# Tuning an antibody against a PrtN family protein

Our target was the pyocin activator PrtN family protein from Pseudomonas oryzihabitans.

Target sequence: MNTLDQLRRAFDTPTPTITQVREKFFPNLQTDKYLLRLIRAGKVQLKADKLWDSPKSPYVVHLTDLAAFLDARAGQHQAPTAAAPDAAA

Starting antibody Fv, with its heavy chain (HC) and light chain (LC) each numbered sequentially: VH: QVQLVQSGGGVVQPRRSLRLSCAASGFKFKDYNMHWVRQAPGKGLEWVAVIWGWFGLRYYADSVKGRFTVSRDNSKNTLYLQMNSLRAEDTSVYYCARSNDDPGVGAAKYYSLETWGQGTLVTVSS VL: QPVLTQPPSASGSPGQRVTISCSGSSSDAGRFRVNWYQQLPGTAPKLLIYSNNKRPSGVPDRFSGSKSGTSASLAISGLQSEDEAVYYCAAGNPSDIFTAVFGGGTKLTVL

Backbone model:
Amino acid sequence: MNTLDQLRRAFDTPTPTITQVREKFFPNLQTDKYLLRLIRAGKVQLKADKLWDSPKSPYVVHLTDLAAFLDARAGQHQAPTAAAPDAAA
Amino acid sequence: QVQLVQSGGGVVQPRRSLRLSCAASGFKFKDYNMHWVRQAPGKGLEWVAVIWGWFGLRYYADSVKGRFTVSRDNSKNTLYLQMNSLRAEDTSVYYCARSNDDPGVGAAKYYSLETWGQGTLVTVSS
Amino acid sequence: QPVLTQPPSASGSPGQRVTISCSGSSSDAGRFRVNWYQQLPGTAPKLLIYSNNKRPSGVPDRFSGSKSGTSASLAISGLQSEDEAVYYCAAGNPSDIFTAVFGGGTKLTVL
Repeated sequence: MNTLDQLRRAFDTPTPTITQVREKFFPNLQTDKYLLRLIRAGKVQLKADKLWDSPKSPYVVHLTDLAAFLDARAGQHQAPTAAAPDAAA
Repeated sequence: QVQLVQSGGGVVQPRRSLRLSCAASGFKFKDYNMHWVRQAPGKGLEWVAVIWGWFGLRYYADSVKGRFTVSRDNSKNTLYLQMNSLRAEDTSVYYCARSNDDPGVGAAKYYSLETWGQGTLVTVSS
Repeated sequence: QPVLTQPPSASGSPGQRVTISCSGSSSDAGRFRVNWYQQLPGTAPKLLIYSNNKRPSGVPDRFSGSKSGTSASLAISGLQSEDEAVYYCAAGNPSDIFTAVFGGGTKLTVL
């Protein structure tokens, strides 16, 4: 099972909010504002977009972008992409 | 009951290797992030490494990067720490630990280590 | 320079309230959740407080955590002789947000 398939099982939407992503993948971080700051600074190479052009619009992350981010980080070691960790299940 | 039972410690010479094991029971091992924490004799705790249950993610403290490898075998419910190029300063009790198991409050649980193994002493001396 | 600084020791008499501080050296340290651990002599650490102020099941409510800015605090009210232990704070590492650091530990003596 590849990373995107695992993410589709973990989220009930192709565009989870930045809060939902932070809570699962950046749990040491206390606020969305700080995660967004790290993204803007290029320290977290993840794309976050607003659903519409308004200050009240939530930031979301497309699951395809999140999958690419997770695969890039897993590939920095000789560990296989996410398909291998789920094979024993 | 959730249990972590460690093995594989001992006395080893500098620049040699050693593998630690941590056998898990009482929970769905494959779904949990697993950690290694060490404590040098008479000193404080030092976080060492984490391996995620999903996605193949592994992270290391700077003090062990390039020398230690964390891994897991989900078919055996076992966590491993491969320690290469050992140094005297690696002498410690090594603990394995599991994160808190409330995934609905996920952000609060990463690196909050609720279940710990009994510890395994590794002594690196000539 | 340690990322998380704790006083090396603290003391109190039975029934008293003591506090143990945990201070981040980085301005970003206030952006991370803080956990607290108790380590009784000769034993593995035990999670006492997570996410700044939450208690796991089985931890008495006389243990409480708080956080303000880059500083966190563990408070122990109604101090008991079995509370004599080393207490560690822990948080995410500002230099690598996927890793963690512990404070140096505070040895609590019950007088």

Every structure and outcome here was predicted by computation, and none was tested at the bench.

## 1. HC F55D/L57Y

We began in CDR-H2, with HC F55D/L57Y. The phenylalanine had nestled among target T3, Q6, L7, F25 and L70, and the leucine had rested against target L70, R73 and A74.

The result was a large predicted loss, and the antibody could no longer be placed reliably. Putting a charged aspartate on a largely hydrophobic patch was a plausible cause, although the bulkier tyrosine may have contributed.

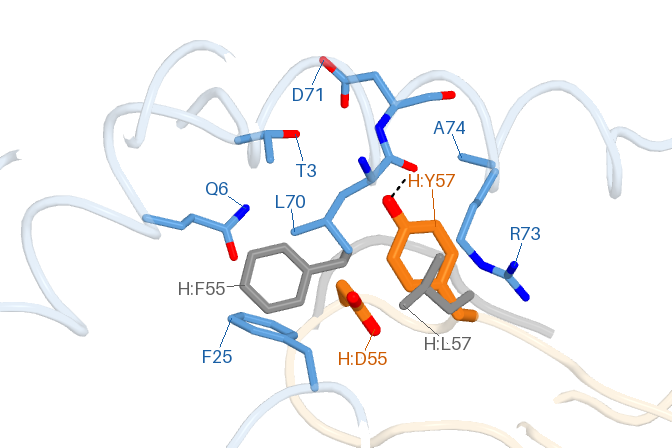
HC F55D/L57Y, with old side chains in gray, new ones in orange, and target T3, Q6, F25, L70, D71, R73 and A74 in blue. Here and below, any dashes link polar atoms that lie close in one sampled model; the text counts only contacts that most of the models share.

## 2. HC K30I / LC F32Q

Next came HC K30I with LC F32Q. The lysine had made no lasting contact, while the phenylalanine, in CDR-L1, had lain against target N28, L29 and Y34.

This variant was far inferior by the score, and its position on the target was uncertain. Suspicion fell on the glutamine, a flexible, polar substitute for a flat ring, but the substitutions were not tested separately.

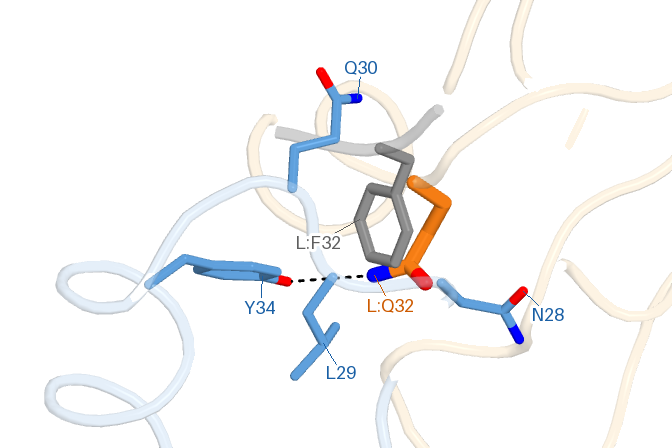
LC F32Q beside target N28, L29, Q30 and Y34.

## 3. HC K109S / LC R33Y

This step paired HC K109S, at a CDR-H3 position with no consistent contact, with LC R33Y in CDR-L1. The arginine had hydrogen-bonded to the backbone of target P27 and N28 and leaned on Q30, but it also sat near the target's positively charged R22.

Here we had a predicted gain, and the pair entered the baseline, our best design so far. The tyrosine kept the backbone bond to target N28 and packed against L29 and Q30, while the serine only grazed P27. Relief of charge repulsion may have helped, though either substitution could have mattered.

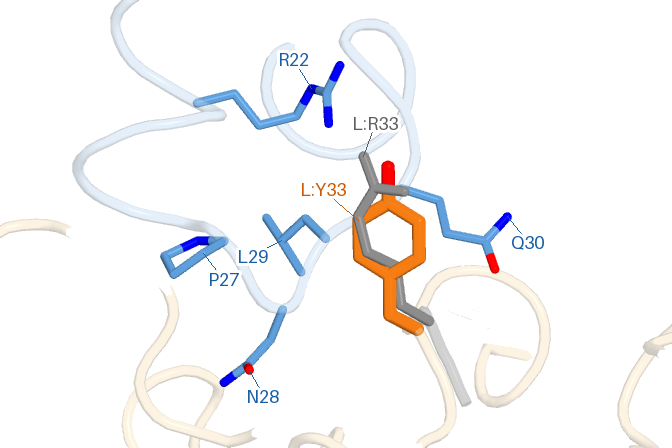
LC R33Y among target R22, P27, N28, L29 and Q30.

## 4. HC F55Y / LC I97D

HC F55Y added a hydroxyl to the ring beside target F25 and L70. With it came LC I97D in CDR-L3, where the isoleucine had touched target F26, L29 and L38 and made a backbone hydrogen bond to N28.

The predicted loss was large, and no dependable arrangement of the complex emerged. Burying a carboxylate among three hydrophobic residues was probably costly, which left the effect of the hydroxyl unknown.

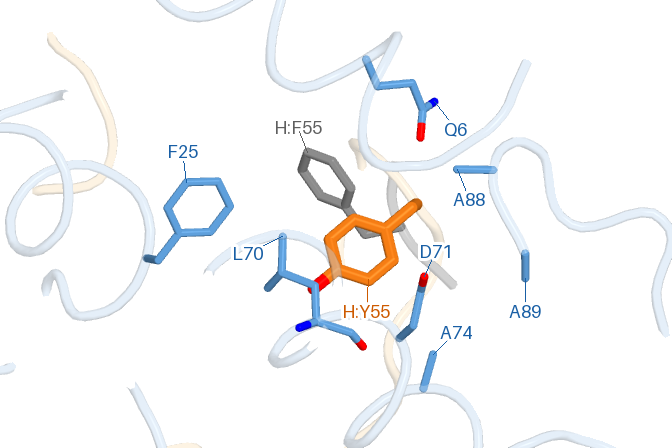
HC F55Y overlaid on the baseline pose, with target Q6, F25, L70, D71, A74, A88 and A89.

## 5. HC I51V / LC Y33G

Two side chains shrank in HC I51V / LC Y33G. The CDR-H2 isoleucine had merely brushed target D86, whereas the tyrosine had lain along target N28, L29 and Q30.

By the score, this was far inferior to the baseline, with no trustworthy pose to inspect. Glycine offered no side chain for packing and may have loosened CDR-L1, though the valine could also have disturbed the antibody internally.

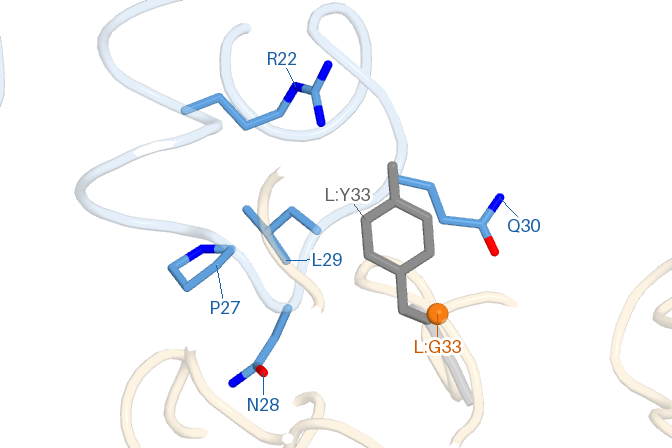
LC Y33G overlaid on the baseline pose, with target R22, P27, N28, L29 and Q30.

## 6. HC Y111H / LC Y33W

Two rings changed in HC Y111H / LC Y33W. The HC tyrosine, in CDR-H3, had rested on target N28, and the LC tyrosine had bonded to that residue's backbone while touching L29 and Q30.

The pair proved superior by the score and became the baseline. The histidine now reached target P27 as well as N28. The tryptophan kept the backbone bond, covered target N28 and Q30, and added a hydrogen bond to the backbone of L29. Both rings seemed to suit this loop, so neither could take sole credit.

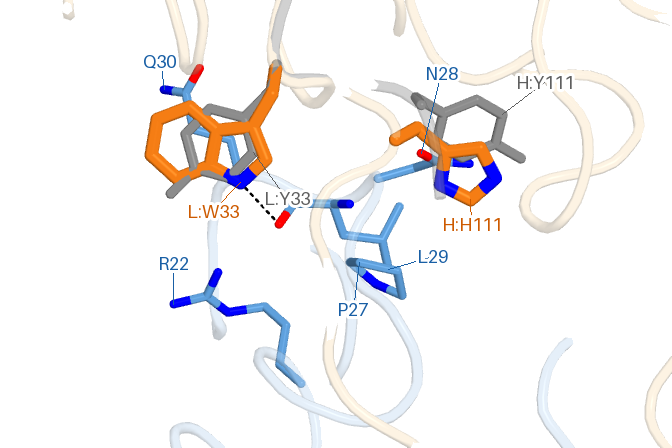
HC Y111H and LC Y33W around target R22, P27, N28, L29 and Q30.

## 7. HC W54Q

A single substitution followed, HC W54Q, at a CDR-H2 tryptophan that had leaned on target Q6.

It was essentially a tie, and the baseline stayed. The glutamine only skimmed Q6. As the pose shifted, HC Y110 met target P27, while HC V105 and A107 left target A10 and F25, respectively. The large ring therefore appeared dispensable.

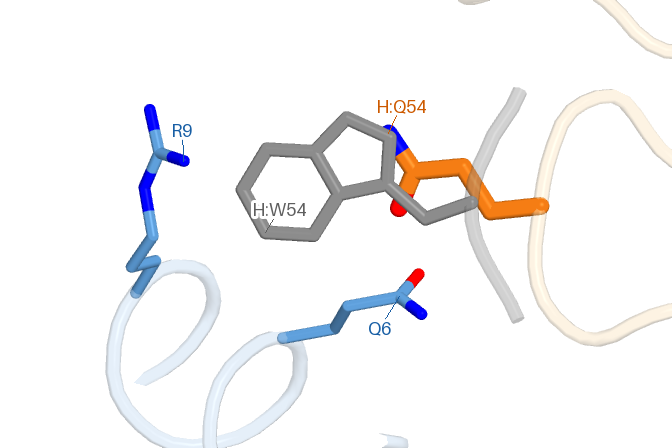
HC W54Q near target Q6 and R9.

## 8. HC L57D/Y59S

Staying in CDR-H2, we came to HC L57D/Y59S. The leucine had packed against target R73 and A74, and the tyrosine had just reached R73.

A large predicted loss followed, even though the aspartate formed a salt bridge with R73 and the serine hydrogen-bonded to it. Elsewhere, HC W52, HC A107 and LC T99 lost their respective contacts with target P27, F25 and N28. The new polar bonds apparently could not make up for the surrendered packing.

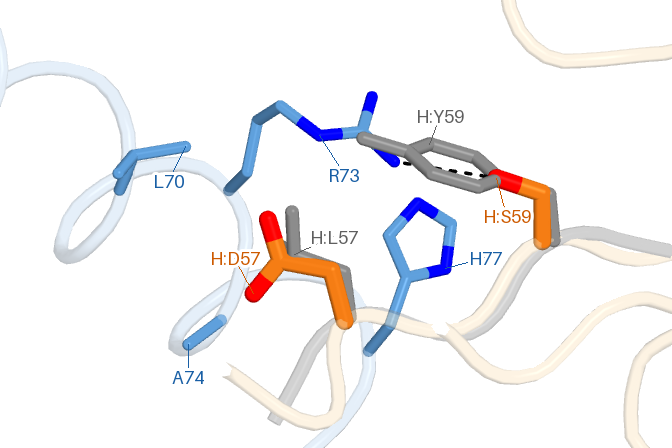
HC L57D/Y59S facing target L70, R73, A74 and H77.

## 9. LC R31L/I97R

LC R31L/I97R altered two loops. The CDR-L1 arginine had shared a backbone hydrogen bond with target Q30 and touched Y34, close to the like charge of R37. The isoleucine had sat against target F26, L29 and L38.

The variant was far inferior by the score and could not be positioned with confidence. As in step 4, a charge at LC position 97 was the likely problem, although both steps carried a second substitution.

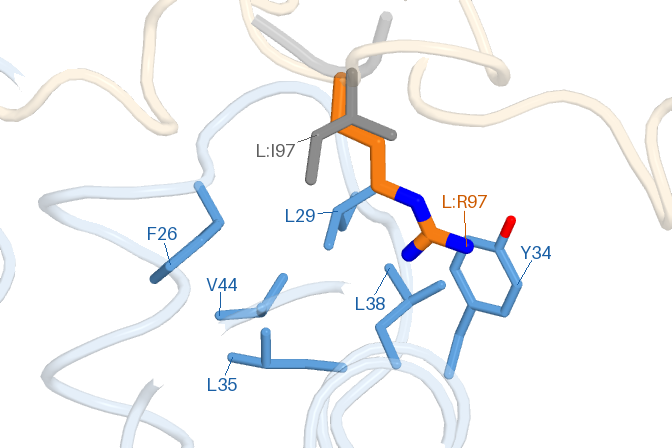
LC I97R overlaid on the baseline pose, with target F26, L29, Y34, L35, L38 and V44.

## 10. LC F32L/T99K

In LC F32L/T99K, the outgoing phenylalanine had spanned target N28, L29 and Y34, and the CDR-L3 threonine had made a backbone hydrogen bond to N28.

This brought a predicted loss. The leucine retained N28 and L29 but missed Y34, and the lysine scarcely touched N28. The pose also moved, exchanging contacts elsewhere. Hydrophobicity alone may not have replaced the ring, but the missing hydrogen bond was another candidate.

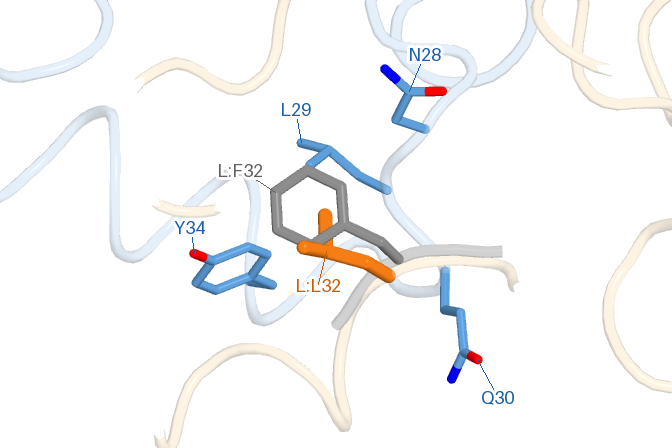
LC F32L alongside target N28, L29, Q30 and Y34.

## 11. LC R31H

LC R31H came alone, replacing the arginine that had bonded to target Q30 and rested on Y34, near R37.

It delivered a predicted gain and was carried into the baseline. The histidine preserved both contacts and added packing and a hydrogen bond with target T31, although the pose shifted and HC A107 left target F25. This time one substitution earned the credit, probably by engaging T31 while easing repulsion from R37.

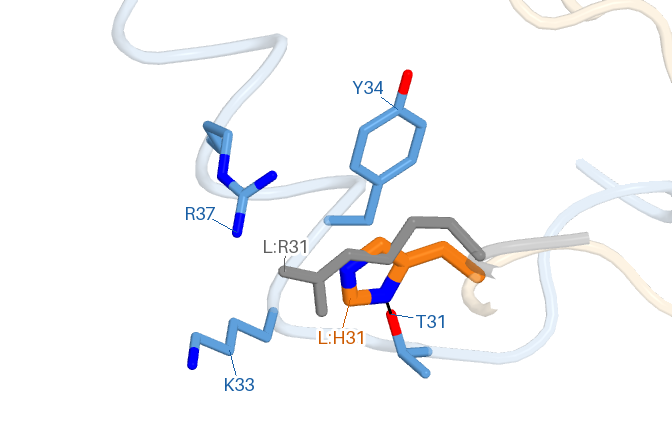
LC R31H next to target T31, K33, Y34 and R37.

## 12. HC G56L

HC G56L put a side chain on a CDR-H2 glycine that had lightly touched target A74 and Q78.

The prediction hardly moved, so the glycine stayed. The leucine made only glancing contact with target A79 and P80, suggesting that this edge offered it little to pack against.

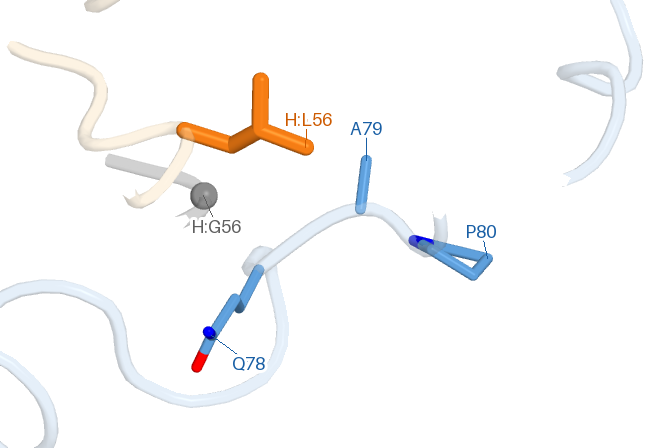
HC G56L near target Q78, A79 and P80.

## 13. LC F32Y/F98Y

LC F32Y/F98Y added a hydroxyl to each of two rings. The first had contacted target N28, L29 and Y34, and the second, in CDR-L3, target F26, F69 and R73.

The variant came out about level with the baseline and was not adopted. LC Y32 kept its packing and gained a hydrogen bond to target Y34, while LC Y98 lost target F69. The effects may have cancelled, or both may have been small.

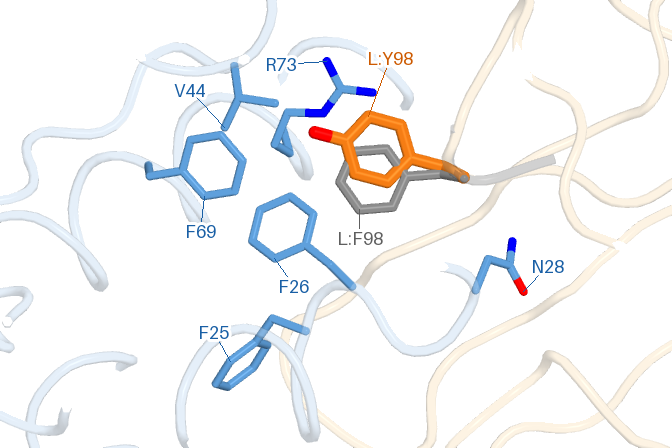
LC F98Y among target F25, F26, N28, V44, F69 and R73.

## 14. HC F55I / LC W33D

HC F55I / LC W33D replaced the phenylalanine on the patch around target F25 and L70, together with the tryptophan along target N28, L29 and Q30.

We saw a large predicted loss. In a shifted pose, the isoleucine held only target F25, and the aspartate hardly reached N28 and Q30. LC N52 and K67 lost their hydrogen bonds to target Q30, and LC H31 its bond to target T31. Removing both rings likely unsettled the surrounding interface.

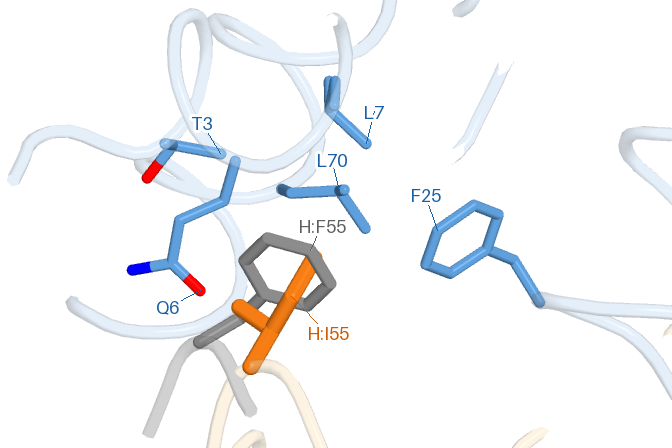
HC F55I with target T3, Q6, L7, F25 and L70.

## 15. HC Y59M / LC F32S

Then came HC Y59M / LC F32S. In this baseline the tyrosine had rested on target H77, and the phenylalanine on target N28, L29 and Y34.

The pair was far inferior by the score. The methionine touched target R73 and H77, but the serine traded the ring's packing for a hydrogen bond to the N28 backbone. The pose shifted, hydrogen bonds were reshuffled, and LC D28 lost its salt bridge to target R37. As in steps 2 and 10, the missing ring was the likelier cause.

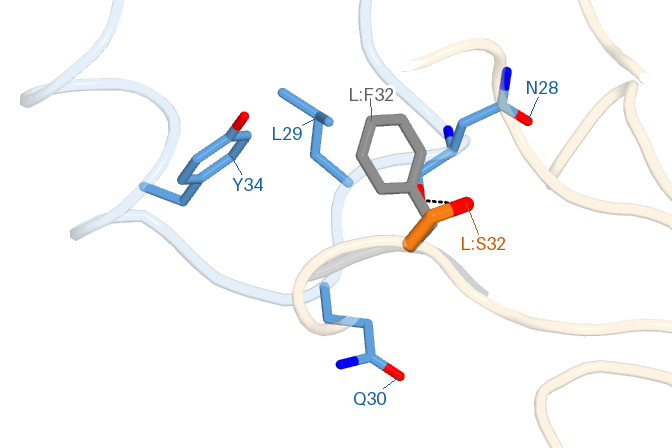
LC F32S beside target N28, L29, Q30 and Y34.

## 16. HC L57I

HC L57I moved the branch point of the side chain lying against target R73 and A74.

The outcome was neither a clear predicted gain nor a loss, and the leucine remained. The isoleucine also reached target L70, and HC W54 met target A10, but HC F55 lost target L7. Either hydrophobic shape seemed acceptable.

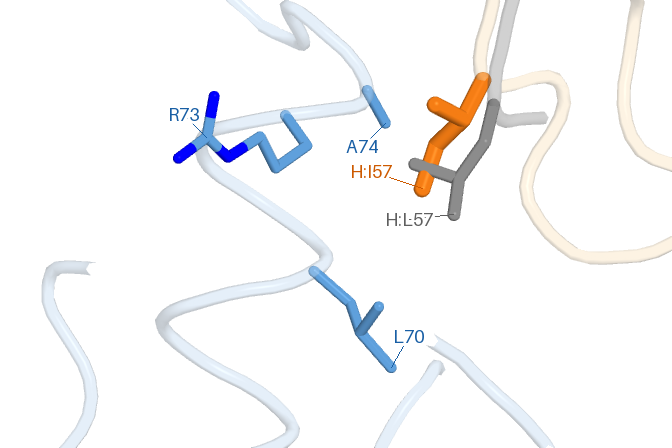
HC L57I facing target L70, R73 and A74.

## What this target wanted from a binder

The best design carried HC K109S/Y111H and LC R31H/R33W. It was far superior to the start by the score, and its interface was predicted with confidence.

Final sequence: VH: QVQLVQSGGGVVQPRRSLRLSCAASGFKFKDYNMHWVRQAPGKGLEWVAVIWGWFGLRYYADSVKGRFTVSRDNSKNTLYLQMNSLRAEDTSVYYCARSNDDPGVGAASYHSLETWGQGTLVTVSS VL: QPVLTQPPSASGSPGQRVTISCSGSSSDAGHFWVNWYQQLPGTAPKLLIYSNNKRPSGVPDRFSGSKSGTSASLAISGLQSEDEAVYYCAAGNPSDIFTAVFGGGTKLTVL

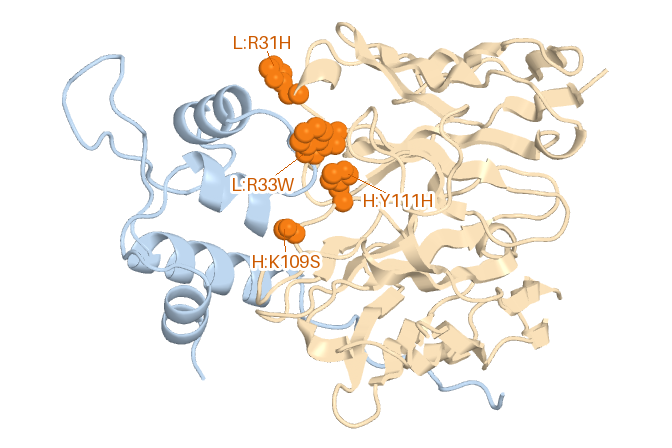
The final complex, with the target in pale blue, the binder in pale orange, and side chains that differ from the start as orange spheres.

So what did the predictions favor? Along the target loop from P27 to T31, they favored a row of rings: histidine at LC 31, phenylalanine or perhaps tyrosine at LC 32, tryptophan at LC 33 and histidine at HC 111. Polar support came from LC N52 and K67 at target Q30, and from LC D28 at target Y34 and R37.

Elsewhere they favored hydrophobic side chains: HC F55 against target L7, F25 and L70, LC I97 and F98 around target F26, and leucine or isoleucine at HC 57. HC positions 54 and 56 each tolerated the one substitution tried.

Much of the evidence came from paired substitutions, so the warnings remained inferences. The predictions favored keeping arginine away from target R22 and R37, keeping charge out of HC 55, HC 57 and LC 97, and never giving up a well-packed ring merely to add a hydrogen bond.